Fitting a minibinder to an aromatic site with acidic neighbours

A site that mixes aromatic rings with charged groups asks two things of a binder: to cover nonpolar surface closely, and to leave each charge with water or a partner. The transcription activator effector-binding protein from Actinoplanes poses this problem with tyrosines, prolines and a tryptophan set among acidic residues. Nothing here comes from a binding experiment; structures and outcomes alike are computed predictions.

The target sequence is: MIYHIEDRVLTAQDTVVSRASMPVAQLPEWIASVYAQVRHYLSDRGVRADGPPFARYALHEGVVDVEAGFPVLGSVVGNGRITASRLPGGPAAVTTHFGRYEDIGGAHEAVHDWLTERGLEHAGPHWEVYYTNPAAQPDTDTWSTDVVWPYRDAAGRRSPAGSGSRDRGEEA

The starting minibinder, of 63 residues, is: MTERDLYGFAPLVMEINYRLEQSGVESSREAIRRFVRENYPDASPELVDALVEALDAARRAEQ

Predicted structure:
């Protein structure tokens, strides 16, 4: 599959999530009900999700750090387990994966290669945005997921599109 | 589970759970595993195990 990588500057997005850190072997059970839990929390407070579900995660040494939930408009008071959070704004490499989720690793690899070719580093955990509605879209070839990797210049500065990685040579 | 198994895991669980509900498949772990193997033949044994755990848990939570 060929992926088109978009170089974007994102607007920060308020969210409501369930947040956890756990041995990765526990993730299957945790993820199974997490969106229902967050959806019930929002419903109880009369808050509507402002877009599709997402998951933001990182794995290190067998432990997964995860936030899963929904975008919202404005702030929502949390209760510790379910809490207000934010997807960061700023530079990000974004691609859309169409089709079977077992093939989505190629999208992540394509983004990683795109960043490496440009000397850019990850700026925190990546996330996935799930646009698919199985009830409305039985054709798996039309399912879509955005893969989002925030990045920074290797010099630790945000790098807007068109700046590249050359900025260190200028002096005042 | 590996980092690669995490990619797209949440929506895959949600999709399979929807398909199980539409098919009327029993909630037993063995019926779920059979469904996953038949419909996702390229999934590794480790991914199949993780999906069965998630789907079994999801269907129990809907009680």

Each candidate carries one or more swaps in the binder and is compared with the incumbent, the best design so far, from which it is made.

The first candidate has arginine in place of Glu3, alanine in place of Pro11 and isoleucine in place of Ala54. On the target, Glu3 grazes Leu59, Pro11 rests against Tyr101 and Tyr130, and Ala54 meets Pro28. This variant is predicted to lose much of its affinity. No reliable bound arrangement emerges, and the loss cannot be assigned to one swap.

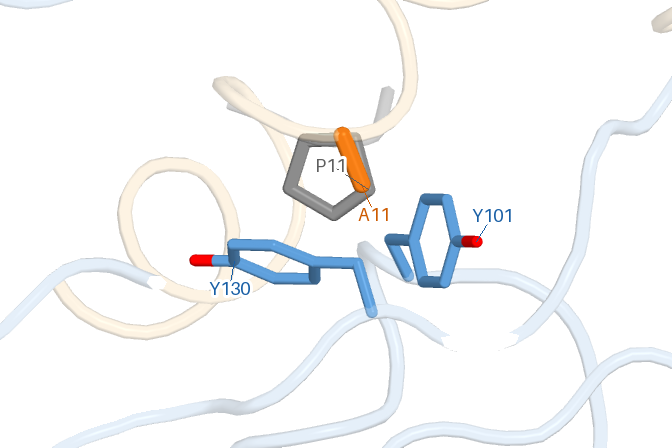
Alanine in place of Pro11 is shown near target Tyr101 and Tyr130, with the old side chain gray, the new one orange and target residues blue. Throughout, dashed lines are the polar contacts of just the one model drawn; some don't hold up in repeat predictions, and the text doesn't count them.

Glutamine in place of Leu12 changes a first-helix residue that lies against target Tyr101. In the prediction, the swap seems to hurt binding badly. The binder's position becomes uncertain, perhaps because a polar amide covers the ring less well than leucine does.

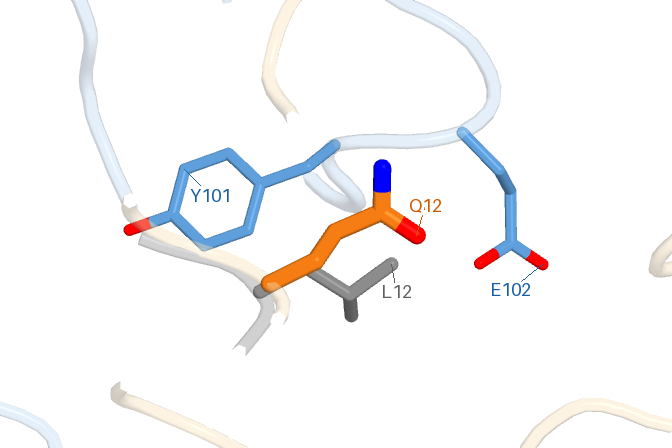
Glutamine in place of Leu12 appears with target Tyr101 and Glu102.

The next candidate combines leucine in place of Glu3, tyrosine in place of Phe9 and arginine in place of Tyr18. Glu3 brushes target Leu59, Phe9 contacts target Pro28 and Ile31, and Tyr18 covers target Pro134 and Ala135. It is predicted to bind far less strongly than the incumbent. No dependable complex results; added polarity at positions 9 and 18 may suit their nonpolar partners poorly, though neither swap is isolated.

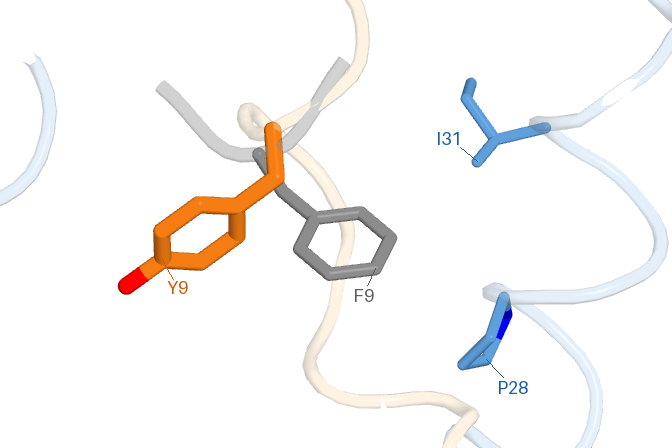
Tyrosine in place of Phe9 is overlaid on the earlier pose, by target Pro28 and Ile31.

Glutamate in place of Pro11 alters the first helix where it meets target Tyr101 and Tyr130. This variant gains predicted affinity and becomes the incumbent. Glu11 lies against target Tyr130 and Thr132, binder Met14 picks up the same partners, and binder Arg4 adds a salt bridge to target Asp103, while binder Tyr18 leaves target Ala135. Removing proline's backbone constraint may let the helix settle more closely.

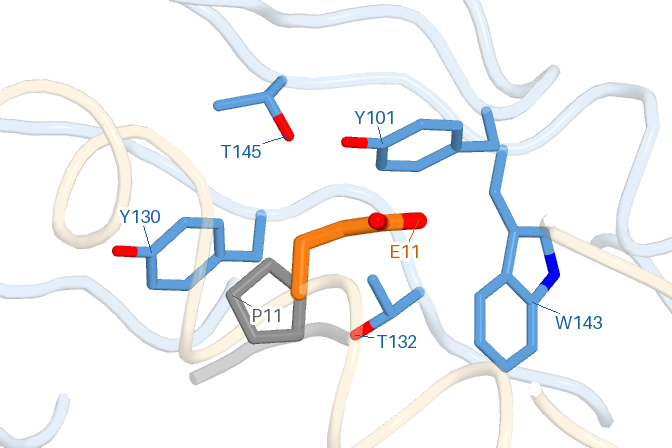
Glutamate in place of Pro11 appears with target Tyr101, Tyr130 and Thr132.

With Glu11 carried forward, arginine in place of Ala57 lengthens a third-helix residue that touches target Glu29. The swap seems to harm modelled binding severely. The complex is too uncertain to show a salt bridge, and the long side chain may simply lack room.

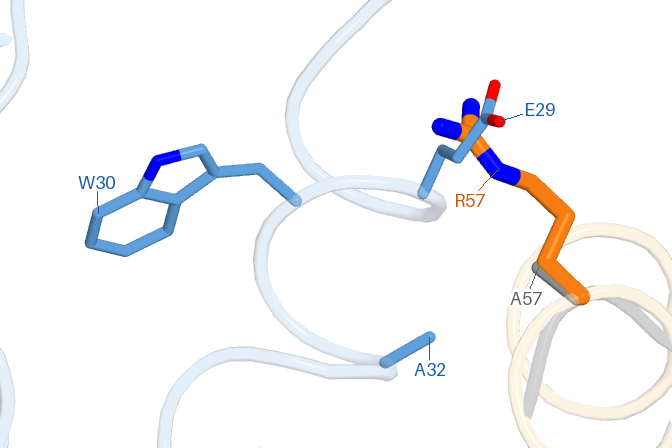
Arginine in place of Ala57 is overlaid on the earlier pose, by target Glu29, Trp30 and Ala32.

Threonine in place of Ala10 comes with tyrosine in place of Glu15 and methionine in place of Ala58. On the target, Ala10 nestles among Ile31, Tyr35 and Tyr130, Glu15 meets Thr140 and Trp143, and Ala58 grazes Ala32. Computed binding is far weaker than the incumbent's. The binder finds no clear placement; crowding at position 10 is one possible cause.

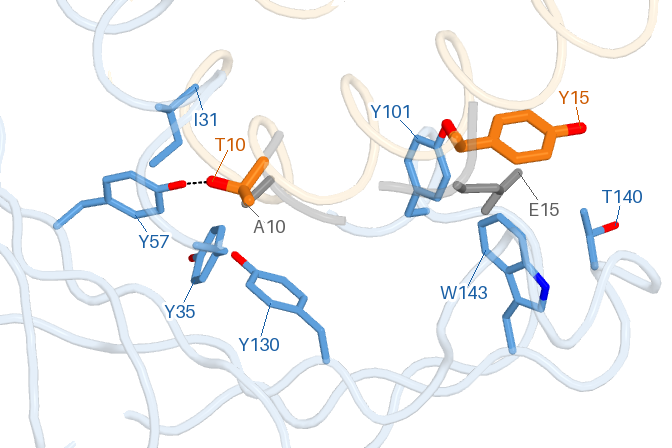
Threonine in place of Ala10 and tyrosine in place of Glu15 appear with target Ile31, Tyr35, Tyr130 and Trp143.

Another candidate has valine in place of Ala10, phenylalanine in place of Tyr40 and isoleucine in place of Ala54. Ala10 occupies the niche just described, the loop residue Tyr40 touches target Tyr101, and Ala54 faces target Pro28. The variant loses heavily in predicted affinity. Its contacts cannot be trusted, but branched side chains may fit poorly where alanines sit in helices against the target.

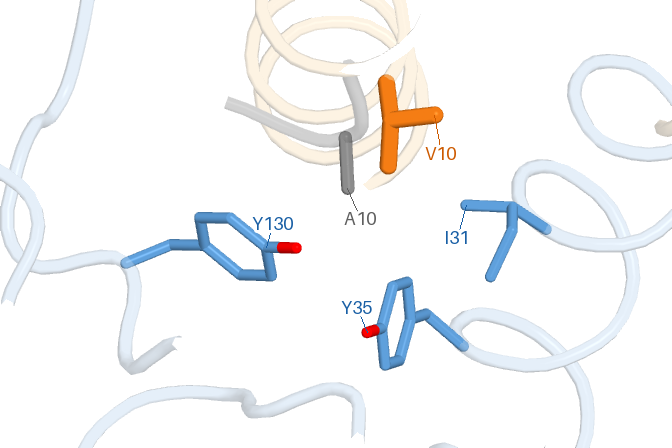
Valine in place of Ala10 appears with target Ile31, Tyr35 and Tyr130.

Alanine in place of Gly8 is joined by lysine in place of Glu11 and glycine in place of Ala43. The Gly8 backbone hydrogen-bonds to target Glu128, Glu11 contacts target Tyr130 and Thr132, and Ala43 has no steady partner. Together the swaps seem to hurt predicted binding greatly. With no settled complex, a disturbed loop cannot be told apart from an unsuitable charge reversal.

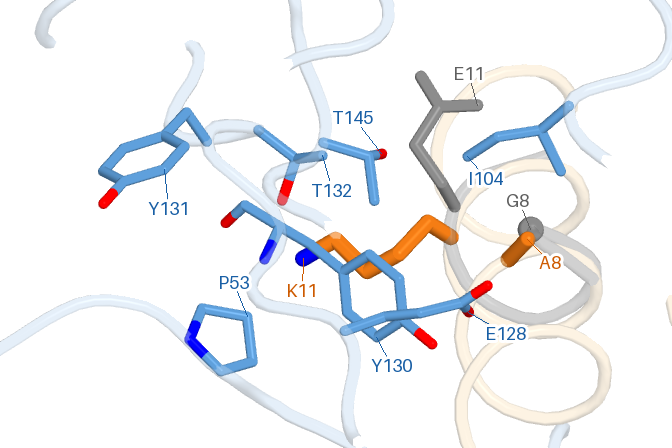
Lysine in place of Glu11 and alanine in place of Gly8 are overlaid on the earlier pose, by target Glu128, Tyr130 and Thr132.

Asparagine in place of Ala54 alters only a third-helix contact with target Pro28. The candidate is expected to bind much less strongly than the incumbent. Its placement is unresolved, and the result suggests that the proline ring is better met by a methyl group than by a larger, polar amide.

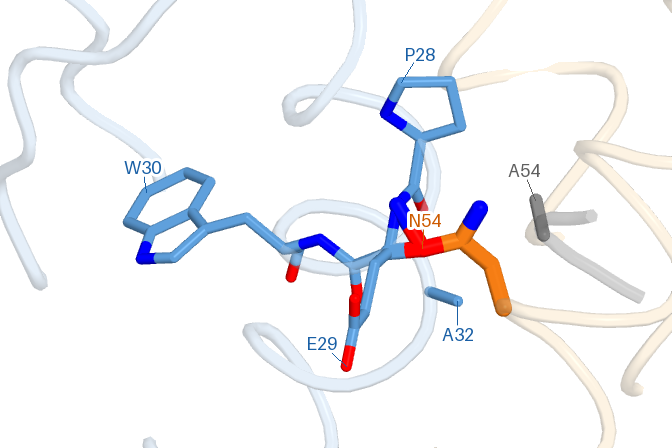
Asparagine in place of Ala54 appears with target Pro28, Glu29 and Ala32.

Proline in place of Tyr7 changes a loop residue that contacts target Tyr57, Ile104, Gly105 and His108. This variant suffers a large predicted loss of affinity. No credible complex forms, plausibly because proline both removes a broad aromatic surface and restricts the backbone beside binder Gly8.

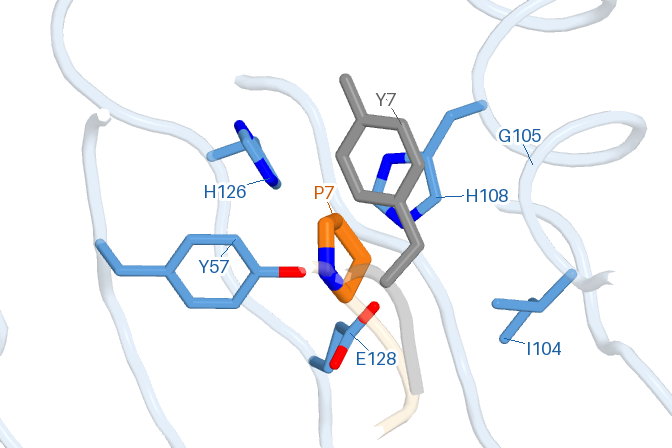
Proline in place of Tyr7 is overlaid on the earlier pose, by target Tyr57, Ile104, Gly105 and His108.

Next come isoleucine in place of Arg4, phenylalanine in place of Glu11 and histidine in place of Ala58. On the target, Arg4 forms salt bridges with Asp103 and Glu109 and touches Gly105, Glu11 meets Tyr130 and Thr132, and Ala58 skims Ala32. The combination seems to damage computed binding severely. Phe11 reaches target Tyr35, Tyr101, Tyr130 and Pro134, but Ile4 keeps only Gly105 and His58 has no steady contact. The binder shifts, its Phe9 leaving target Ile31 and its Ala10 leaving target Tyr35. Lost salt bridges and displacement may outweigh the new aromatic contacts.

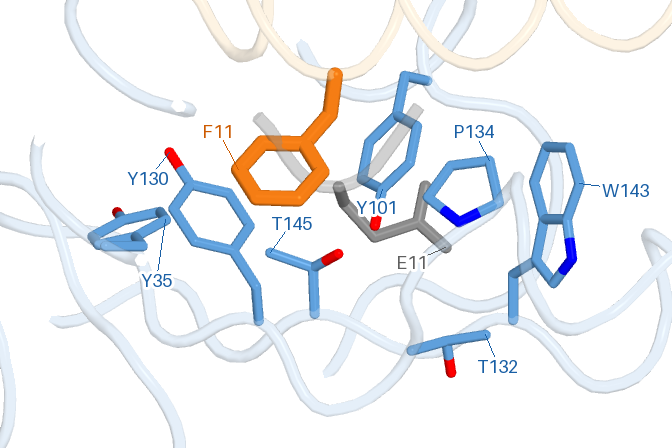
Phenylalanine in place of Glu11 appears with target Tyr35, Tyr101, Tyr130 and Pro134.

Tyrosine in place of Glu15, now alone, changes the residue lying against target Thr140 and Trp143. The candidate is modelled as binding far less strongly than the incumbent. Tyr15 keeps both partners and adds target Tyr101, and binder Glu11 gains a hydrogen bond to target Thr145. However, binder Glu11 and Met14 lose target Thr132, and binder Tyr18 trades target Thr140 for Ala135. The ring may unsettle its neighbours, although these exchanges hardly explain so large a loss.

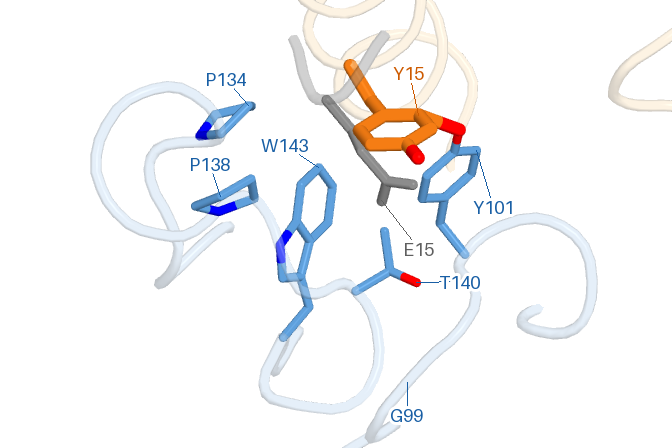
Tyrosine in place of Glu15 appears with target Tyr101, Thr140 and Trp143.

Leucine in place of Glu3 puts a nonpolar side chain where the opening loop rests on target Leu59. The variant's predicted affinity falls sharply. The binder has no assured position, and the old contact does not explain why, since two leucines would ordinarily pair well.

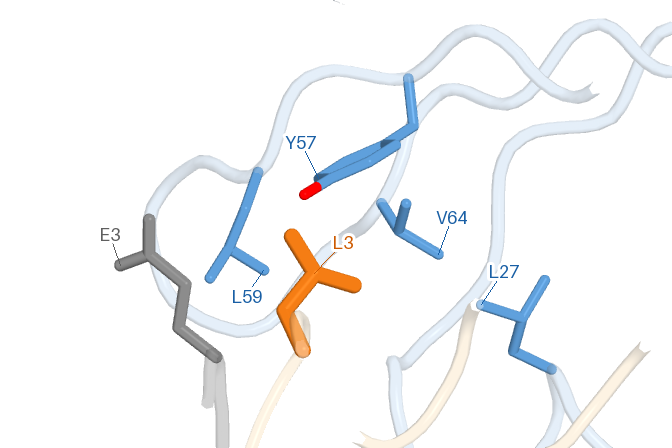
Leucine in place of Glu3 appears with target Leu27, Tyr57, Leu59 and Val64.

Isoleucine in place of Leu12 accompanies tryptophan in place of Asp42 and valine in place of Ala54. Leu12 contacts target Tyr101 and Ala54 target Pro28, while Asp42 has no lasting partner. These swaps seem very harmful to predicted binding. The complex is ill defined; branching near the backbone at two helical positions could contribute, but the effects are not separable.

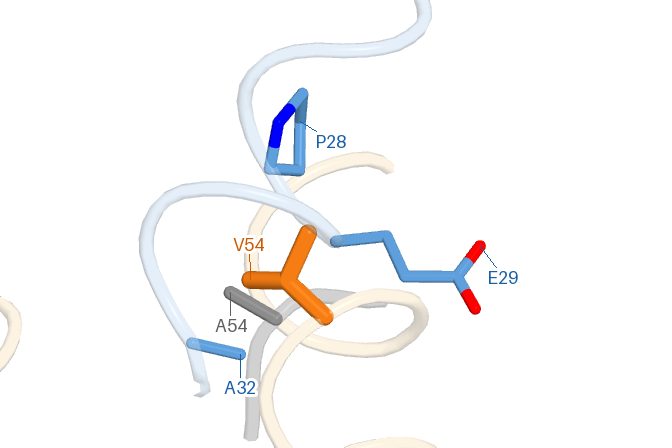
Valine in place of Ala54 is overlaid on the earlier pose, by target Pro28, Glu29 and Ala32.

Leucine in place of Ala43 enlarges a loop residue with no steady target contact. This candidate is predicted to bind much more weakly than the incumbent. It cannot be placed reliably, and the contacts offer no explanation, though an effect on the binder's own fold is possible.

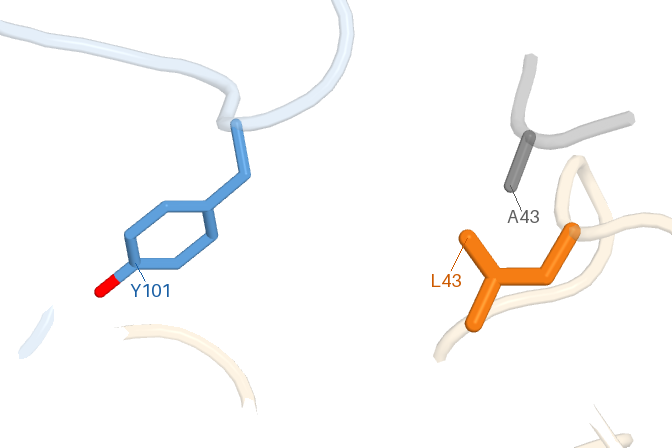
Leucine in place of Ala43 appears with target Tyr101.

Glutamine in place of Gly8 adds a side chain where the backbone hydrogen-bonds to target Glu128. The variant loses much of its computed affinity. Its binding geometry is uncertain; the approach to the first helix probably needs glycine's small size or backbone freedom.

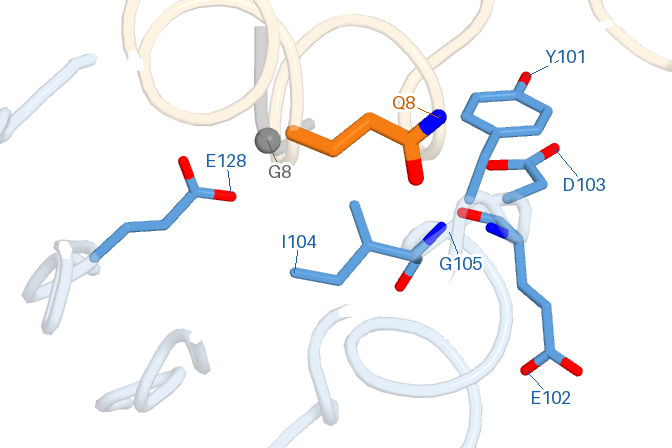
Glutamine in place of Gly8 is overlaid on the earlier pose, by target Tyr101, Ile104 and Glu128.

Tryptophan in place of Tyr18 is combined with arginine in place of Glu53 and lysine in place of Ala58. On the target, Tyr18 lies against Pro134, Thr140 and Trp143, while Glu53 only grazes Pro28 and Ala58 only grazes Ala32. The swaps seem to help predicted binding, and all three pass into the new incumbent. Trp18 keeps the tyrosine's partners and adds target Pro138, also hydrogen-bonding to its backbone. Arg53 lies along target Pro28 and Glu29, forming a salt bridge with the latter and a hydrogen bond to the backbone of target Ala25. Lys58 remains marginal, while binder Glu11 loses target Thr132 and binder Met14 loses target Tyr130. The larger ring and the complementary charge are both plausible contributors, but neither is tested alone.

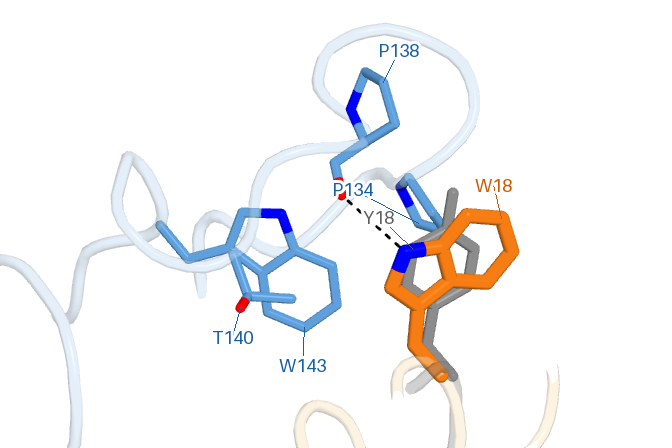
Tryptophan in place of Tyr18 appears with target Pro134, Pro138, Thr140 and Trp143.

A further candidate has asparagine in place of Arg19, isoleucine in place of Tyr40 and glutamate in place of Ala54. Arg19 sits near the similarly charged target Arg100, Tyr40 now just brushes target Tyr101, and Ala54 meets target Pro28. Predicted binding is far weaker than the incumbent's. No trustworthy complex emerges; any relief of repulsion may be outweighed by putting a larger, acidic group against target Pro28 and near Glu29.

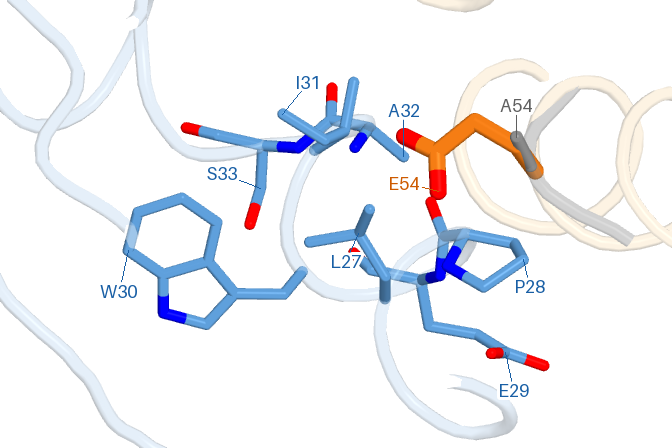
Glutamate in place of Ala54 is overlaid on the earlier pose, by target Pro28, Glu29 and Ala32.

The best design overall has glutamate in place of Pro11, tryptophan in place of Tyr18, arginine in place of Glu53 and lysine in place of Ala58. It is predicted to bind far better than the starting design, through a confidently modelled interface.

Its sequence is: MTERDLYGFAELVMEINWRLEQSGVESSREAIRRFVRENYPDASPELVDALVRALDAKRRAEQ

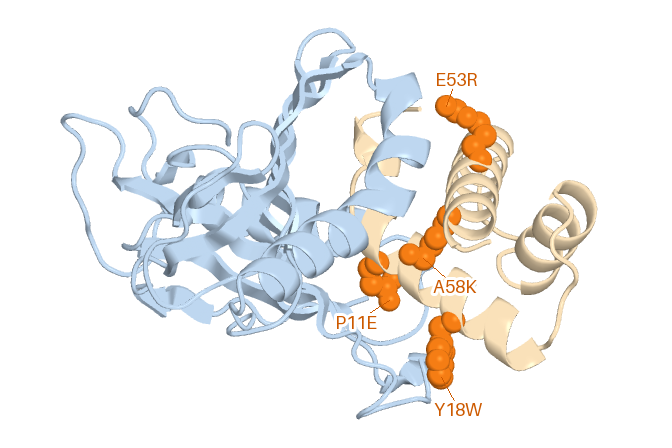
The whole final complex is shown with the target pale blue, the binder pale orange and the side chains that differ from the start as orange spheres.

The predictions favor a binder that engages this target through its opening loop and two helices. In the loop, they favor keeping Glu3, a positive Arg4 between target Asp103 and Glu109, an aromatic Tyr7 against target Gly105 and His108, and Gly8 with its backbone bond to target Glu128. Along the first helix, nonpolar Phe9, Ala10, Leu12 and Met14 cover target Ile31, Tyr35, Tyr101 and Tyr130. Glutamate is preferred to proline at position 11 and to tyrosine at position 15. Tryptophan at 18, against target Pro134, Pro138 and Trp143, and arginine at 53, paired with target Glu29, are favored as part of a set that includes Lys58.

On the third helix, the predictions favor small alanines at 54 and 57, facing target Pro28 and Glu29. They disfavor enlarging either, as well as proline at 7 and glutamine at 8 or 12. They also caution against adding nonpolar bulk merely because it might touch more of the target: leucine at 3 or 43 and tyrosine at 15 each weaken predicted binding greatly on their own.